# Refining a nanobody against a phage lipoprotein

A phenylalanine in a surface loop is the landmark of this site on a phage lipoprotein from Paenibacillaceae. Tyrosines follow it along the loop, and a second stretch of the chain contributes acidic, polar and hydrophobic side chains. The binder is a nanobody of 118 residues. Every structure and binding outcome here is computed, and none has been measured.

Target sequence: MGKKTLQFIVTLGLLGSLLAGCSSGNNGSNEEIKQLKQEIAALKEENEKLKQANGPESEEHEAAEKEALAEEPEQTPEPDSGLAAELNKAVTIADFAEFTVTGTKFAKIVKPSKPGTFYTYYEAKEPDTTYLAITIKLKSLLESGKSADRFADVTVKYNDKYEYNTFSTIEDQGGADFTYTNITSIEPLKTATLLYLAEVPTEVETGTSPLKAVISMNDKEYELIIR

Starting nanobody: QVQLVEYGGGSVQAGGYLRLSCVASGSSISGYLMGWYRQAPGKERELVASINYLLITNYADSVKGRFTISRDNAKNTVYLQMNSLKPEDTAVYYCAAKHALSTDKVYWGQGTQVTVSS

Computed backbone of the complex, before any changes:
Amino acid sequence: MGKKTLQFIVTLGLLGSLLAGCSSGNNGSNEEIKQLKQEIAALKEENEKLKQANGPESEEHEAAEKEALAEEPEQTPEPDSGLAAELNKAVTIADFAEFTVTGTKFAKIVKPSKPGTFYTYYEAKEPDTTYLAITIKLKSLLESGKSADRFADVTVKYNDKYEYNTFSTIEDQGGADFTYTNITSIEPLKTATLLYLAEVPTEVETGTSPLKAVISMNDKEYELIIR
Amino acid sequence: QVQLVEYGGGSVQAGGYLRLSCVASGSSISGYLMGWYRQAPGKERELVASINYLLITNYADSVKGRFTISRDNAKNTVYLQMNSLKPEDTAVYYCAAKHALSTDKVYWGQGTQVTVSS
Repeated sequence: MGKKTLQFIVTLGLLGSLLAGCSSGNNGSNEEIKQLKQEIAALKEENEKLKQANGPESEEHEAAEKEALAEEPEQTPEPDSGLAAELNKAVTIADFAEFTVTGTKFAKIVKPSKPGTFYTYYEAKEPDTTYLAITIKLKSLLESGKSADRFADVTVKYNDKYEYNTFSTIEDQGGADFTYTNITSIEPLKTATLLYLAEVPTEVETGTSPLKAVISMNDKEYELIIR
Repeated sequence: QVQLVEYGGGSVQAGGYLRLSCVASGSSISGYLMGWYRQAPGKERELVASINYLLITNYADSVKGRFTISRDNAKNTVYLQMNSLKPEDTAVYYCAAKHALSTDKVYWGQGTQVTVSS
């Protein structure tokens, strides 16, 4: 079973975040997990058929799967750190991406920006929690398509002490729905709206302690001061 | 393209239960966000429950703990188990489907009536 099968449609961060997002304490049967894996495989196959119908983007699936497996054993050198990101200020990473953090927002329920009739949304389900949503507009500067979940990792640091992982989602064209970063490619010179969601205690929202996001992209680390 | 047909509506006394089914044809539902909506007379249609292709579920506050959405992709069917029914659950229930990779198209069933008498 290759990296692409283990990574398949669900990235390590996406899989972990989805499990956390549905943690009411009432999940986790082996049969439910088996169903999840089967359905992920079926959606990946359908995505491949759509990509082949739409041309060269159809090869993205194997790259995404391989990246997941390669990431597990790799110990990269410490990334360049101390770089700054600022709200609404574009950052260019040569030959990789241009990104702009366009928003940070707390919400119990995270909806697409212009919700349609029926849409995916994310609700913070643990008691006394909320989502911190970090919105990044990202333009690919690559020469070929890359899975949206492979551009960046985002972590939230509260009070210089507590860390919260995020999971990612991506707005569709027009902002009517969310789709999934692990089955969506960002093509060369195209722009996407990515959201990174951390489920945090409500005191992170209501308090005054320092709050920042750490955006890791292409072996570089950028700090965004949220407050 | 998917077509949806709801089954299992009917009349039941308060405290009872019903199980709705939504049978899909034309496409597999395995790649779809699936949901149940309801509309009572004089009210706006509201989301009752949804389940995505990763089996992540969401519920309206008014039905949490009483209703359970599930899917059986092999039978191309989505279910709504409705326990501890109340008169305020009286509505027409609609199945909805939206493909995970599509941005615009929502498919709806014709609806099935659920009536809960006190």

Residues are numbered sequentially along each chain, not by an antibody scheme. In the starting model, nanobody residues L33, Y37, S50, A96, K98 and V106 gather around that phenylalanine, target F118. The nanobody's CDR2 loop runs past target Y121, K125 and Y180, while CDR3 reaches D177, T179 and I183. Both loops also touch a segment nearer the target's N terminus.

Each trial edits the best nanobody so far, called the reference, and is compared with it.

## Trial 1: G35S and L101K

With G35S and L101K, the predicted interface is likely worse than that of the reference. In the starting design, G35 in CDR1 grazes target F118, and L101 in CDR3 packs against target L50 and I183. The variant has no reliable pose, so its contacts are unknown.

Serine may crowd the phenylalanine, or lysine may bring an unwelcome charge to a hydrophobic contact. The two effects cannot be separated, and both edits are dropped.

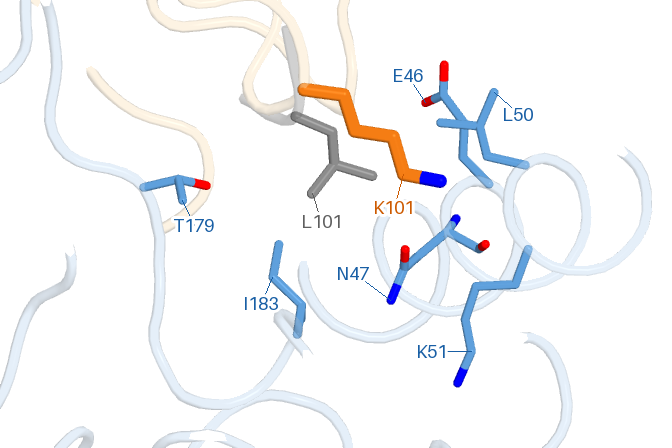
L101K, laid onto the starting pose near target L50, T179 and I183, with the old side chain gray, the new one orange and target residues blue. Throughout, dashed lines are the polar contacts of just the one model drawn; the text goes by what most predictions agree on, which may be fewer bonds.

## Trial 2: A100V

Assuming the binder acquires A100V, the complex is predicted to be far more stable. A100 in CDR3 offers only a backbone hydrogen bond to target T179. Valine keeps that bond and adds packing against target L43 and Y180. The pose shifts, bringing nanobody S30 against target E39 and nanobody L101 against target E46.

Valine's two extra carbons probably cover hydrophobic surface that alanine cannot reach, without disturbing the backbone bond. This variant becomes the reference.

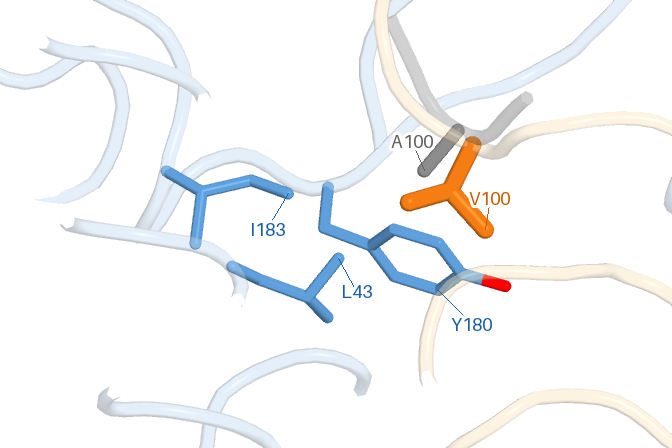
A100V beside target L43, Y180 and I183.

## Trial 3: G31I, L55S and L101Q

Next come G31I, L55S and L101Q, and the predicted call is that they greatly enhance binding. Beforehand, G31 in CDR1 brushes target L43, and L55 in CDR2 rests on target E32. Neither replacement keeps a steady contact. L101, which by now packs on target E46, N47 and I183, gives way to a glutamine that retains the I183 packing and hydrogen-bonds to that residue's backbone.

In the shifted pose, nanobody I56 gains packing on target Y122. Nanobody S30 and Y53 leave target E39 and L43, and N52 loses its hydrogen bond to target Y180.

Glutamine plausibly suits this spot because its stem can pack while its neutral amide can bond, although no edit can take the credit alone. All three are carried forward.

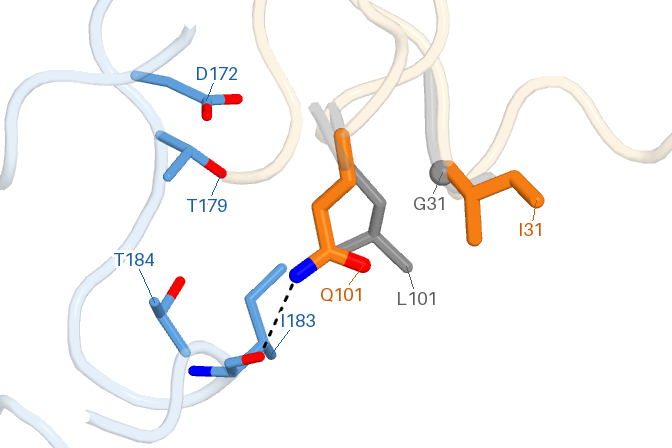
L101Q and G31I, with the old binder laid onto the new pose near target D172, T179, I183 and T184.

## Trial 4: Y53F, I56V and K98R

Following Y53F, I56V and K98R, the nanobody is expected to bind much more weakly. In the reference's CDR2, Y53 packs on target Y180 and I183 and bonds to Y180 through its backbone, while I56 leans on target Y122. K98 in CDR3 packs on target F118, hydrogen-bonds to its backbone and to Q173, and forms a salt bridge with D177.

The variant settles into no dependable pose. Each edit looks conservative, yet together they remove a hydroxyl, shorten a hydrophobic side chain and broaden a charged tip. Arginine may not fit lysine's network, but the cause is unresolved. The reference stays.

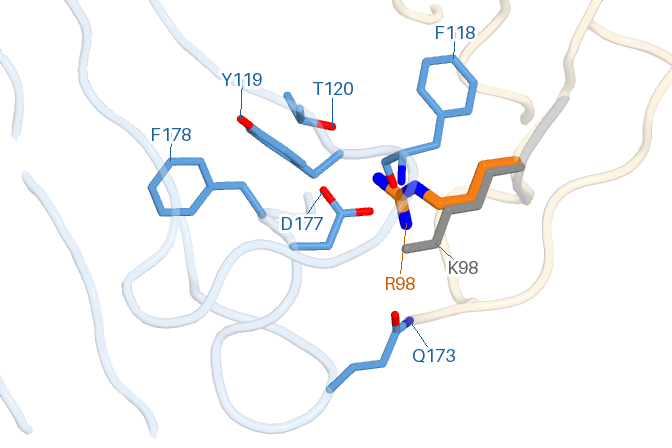
K98R, laid onto the reference pose near target F118, Q173 and D177.

## Trial 5: L54F and Y59L

The prediction for L54F with Y59L places the pair above the reference. Both positions lie in CDR2. Phenylalanine at 54 packs on target Y180, as leucine did. Y59 only skims target Y121, and its replacement has no steady contact. As the pose adjusts, nanobody K98 gains packing on target D177.

An aromatic ring may match the tyrosine better than leucine does, though the gain could also come from Y59L or the changed pose. Both edits enter the reference.

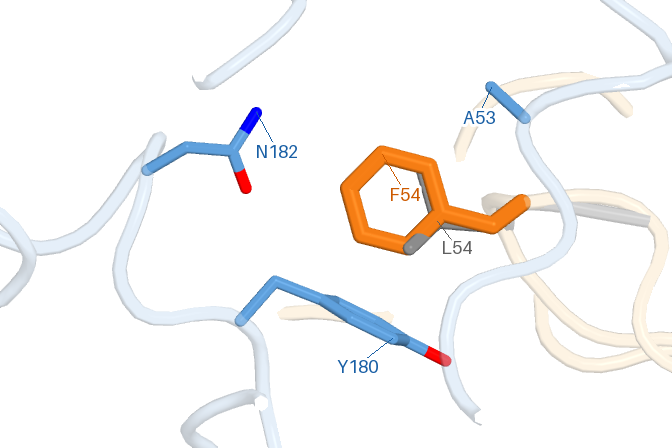
L54F, with the old binder laid onto the new pose near target Y180 and N182.

## Trial 6: S28L

The predicted interface for S28L is likely far worse than that of the reference. S28 in CDR1 has no steady contact with the target, yet with leucine there the model cannot place the nanobody confidently.

The contacts do not explain this. A larger, greasier side chain might disturb the shape of the loop. Serine is retained.

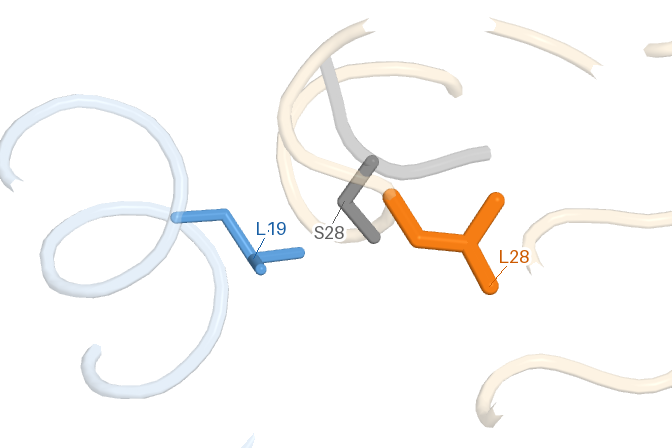
S28L, laid onto the reference pose near target L19.

## Trial 7: S55Q and V106M

If the binder takes on S55Q and V106M, the modelled complex is much less stable. Position 55 in CDR2 has no lasting contact before or after. In CDR3, methionine packs on target T117 and F118, just as V106 does.

The losses appear elsewhere as the pose moves. Nanobody A96 leaves target F118, and Y53 gives up both its backbone bond to target Y180 and its packing on I183. The longer methionine may push the nanobody out of position, though S55Q could contribute. Neither edit is kept.

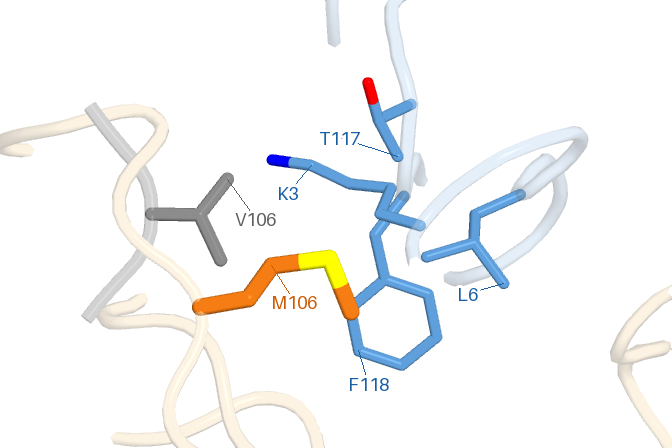
V106M beside target T117 and F118.

## Trial 8: N52S and V100Q

For N52S with V100Q, the predicted call is a sharp reduction in binding. In CDR2, serine exchanges N52's packing on target Y180 for a hydrogen bond to it. In CDR3, glutamine keeps the backbone bond to target T179 and adds a bond to T120, but loses valine's packing on Y180. The pose shifts, and nanobody Y53 loses its backbone bond to Y180.

New hydrogen bonds need not be a net gain, since polar groups must first give up their bonds to water. Here they apparently fail to repay the lost contacts around the tyrosine. The reference is unchanged.

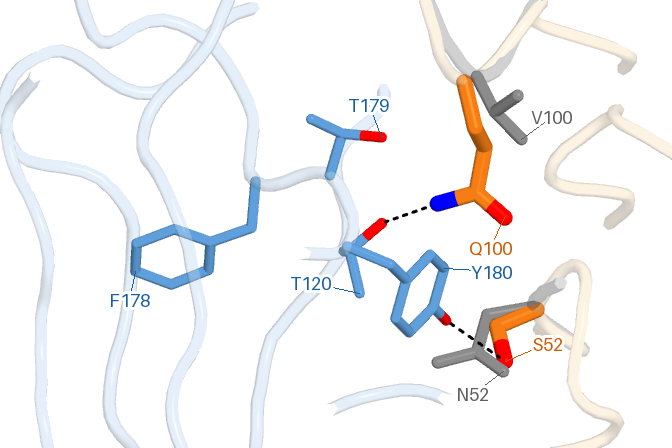
V100Q and N52S, with the old binder laid onto the new pose near target T120, T179 and Y180.

## Trial 9: K98I and T103H

After K98I and T103H, both in CDR3, predicted binding is far weaker. In the reference, K98 packs on target F118 and D177, bonds to the F118 backbone and forms the salt bridge with D177. T103 makes only glancing contact with target Q173. The variant yields no trustworthy pose.

Isoleucine's side chain can form neither a salt bridge nor a hydrogen bond, which makes it the likelier cause, although histidine is not tested separately. Both edits are discarded.

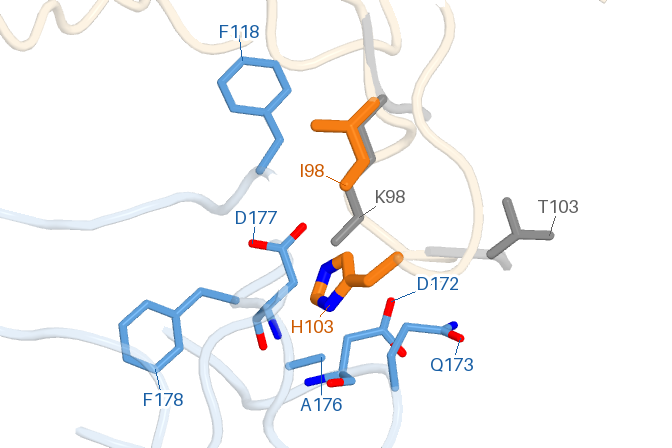
K98I and T103H, laid onto the reference pose near target F118, Q173 and D177.

## Trial 10: S50P

Modelling places S50P far below the reference. S50, at the base of CDR2, packs on target F118, and with proline there no convincing pose emerges.

Proline restricts the backbone and removes its amide hydrogen. This position probably needs a small residue that leaves the backbone undistorted beside the phenylalanine. Serine stays.

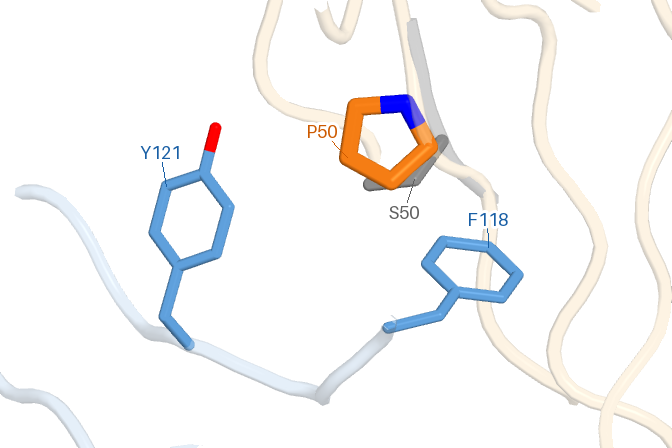
S50P, laid onto the reference pose near target F118 and Y121.

## Trial 11: G35L

With G35L, the computed interface is likely much poorer than the reference's. G35 in CDR1 lies at the very edge of contact with target F118, and the leucine variant has no reliable pose.

A light contact can look like a gap waiting to be filled. Here the absence of a side chain may be what makes room for the target's ring, a reading that also fits G35S in trial 1. Glycine is kept.

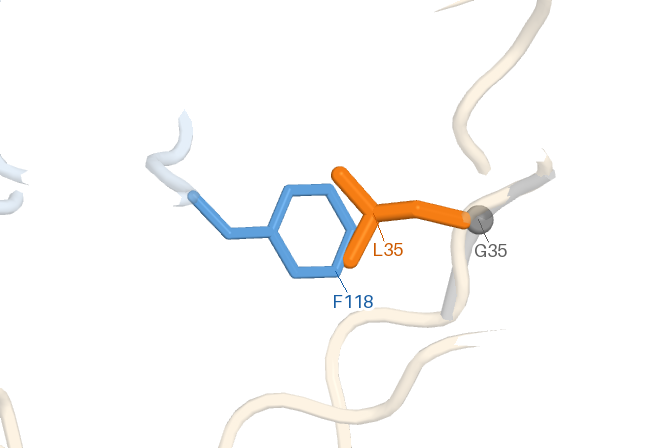
G35L, laid onto the reference pose beside target F118.

## Trial 12: S55D

Assuming the binder acquires S55D, the complex is predicted to be about as stable as before. Neither serine nor aspartate makes steady contact with the target from this CDR2 position.

The new negative charge probably faces solvent, where it has little to gain or lose. The reference keeps its serine.

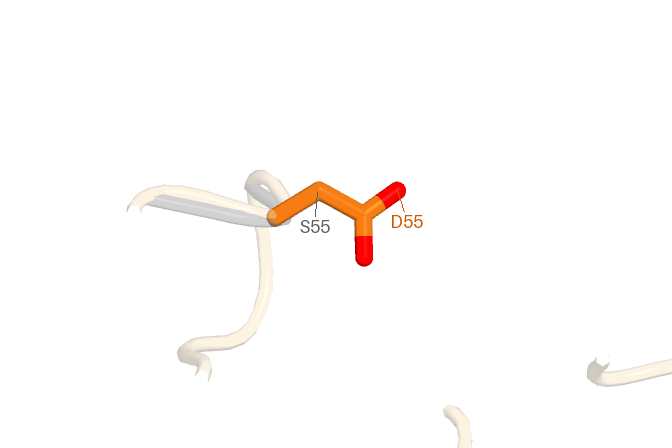
S55D, with the old binder laid onto the new pose and no target residue close enough to be drawn.

## Trial 13: Y53Q and Q101H

The predicted call on Y53Q with Q101H is that they strongly reduce binding. In the reference, Y53 in CDR2 and Q101 in CDR3 both pack on target I183. Y53 also packs on and bonds to target Y180, while Q101 bonds to the I183 backbone. The variant cannot be placed with confidence.

Glutamine lacks tyrosine's broad ring, and histidine may not reproduce glutamine's reach. Either could weaken the hold on I183, and neither is adopted.

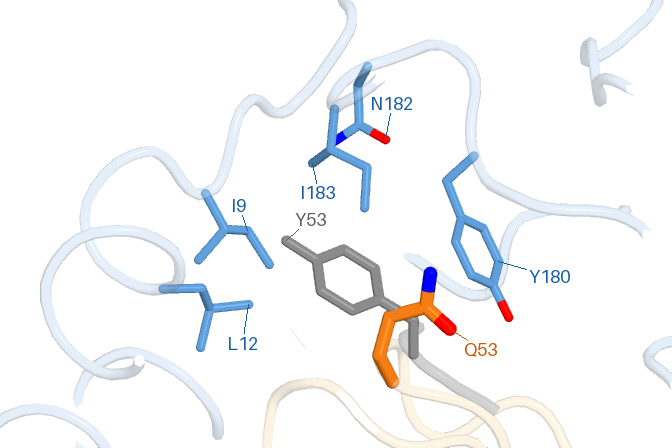
Y53Q, laid onto the reference pose near target Y180, N182 and I183.

## Trial 14: L33M and F54I

Following L33M and F54I, the nanobody is expected to bind far more weakly. L33 in CDR1 packs on target F118 and Y119, and F54 in CDR2 packs on target Y180. No dependable pose remains after the edits.

Both replacements are hydrophobic, so shape may matter as much as greasiness. Methionine is longer and more flexible than leucine, while isoleucine branches close to the backbone and has no ring. Their effects are not separated, and the reference stands.

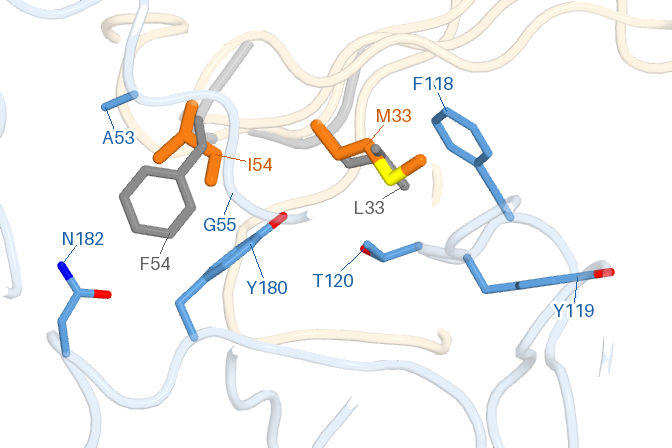
L33M and F54I, laid onto the reference pose near target F118, Y119 and Y180.

## Trial 15: S30L, S50F and Y53I

The prediction for S30L, S50F and Y53I puts them far below the reference. S30 in CDR1 has no steady contact by this stage. In CDR2, S50 sits against target F118, and Y53 engages target Y180 and I183. The variant's pose is too uncertain to supply new contacts.

Phenylalanine may overfill the space beside F118, and isoleucine may fail to replace tyrosine's packing, but no single cause is established. All three edits are dropped.

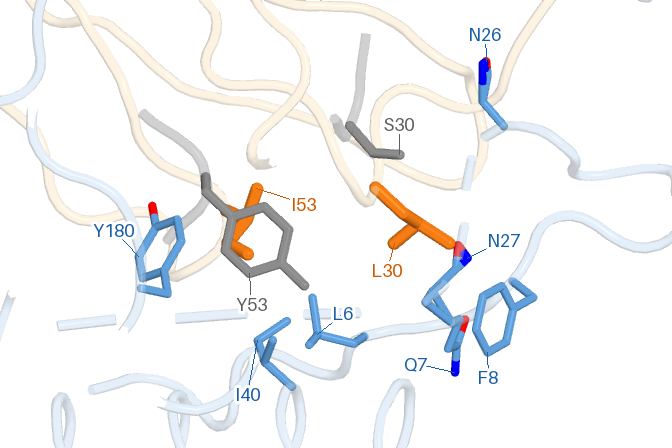
Y53I and S30L, with target residues including L6, F8, I40 and Y180.

## What this target wants from a binder

The best design overall is the one from trial 5, which carries G31I, L54F, L55S, Y59L, A100V and L101Q. It has a confidently modelled interface and is predicted to bind far better than the starting nanobody.

Final nanobody: QVQLVEYGGGSVQAGGYLRLSCVASGSSISIYLMGWYRQAPGKERELVASINYFSITNLADSVKGRFTISRDNAKNTVYLQMNSLKPEDTAVYYCAAKHVQSTDKVYWGQGTQVTVSS

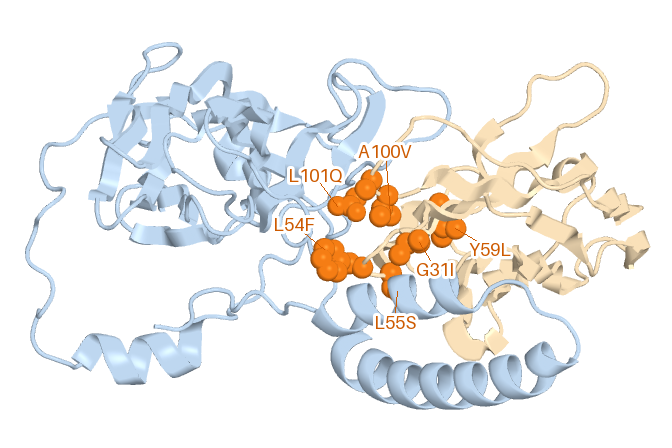
The final complex, with the target pale blue, the nanobody pale orange and the side chains that differ from the start shown as orange spheres.

The predictions favor a close fit around target F118, supplied by nanobody L33, Y37, A96 and V106, with small residues at 35 and 50. They also favor keeping lysine at 98, whose stem packs on F118 while its charge pairs with target D177.

Around target Y180 and I183, they favor packing backed by hydrogen bonds. A compact hydrophobic valine at 100 is the one gain traced to a single edit. Asparagine at 52, tyrosine at 53, phenylalanine at 54 and glutamine at 101 complete this patch, although each is tested only alongside other edits.

Between the start and the final design, the nanobody retains hydrogen bonds from N58 and T57 to target Y121 and K125, along with the salt bridge from K64 to target E123. These positions are never edited, so their importance is untested. Position 55 accepts serine or aspartate about equally.

The predictions argue against bulk at 35, proline at 50 and trading the packing on Y180 for polar contacts. Even positions without a steady contact call for care, as leucine at 28 shows.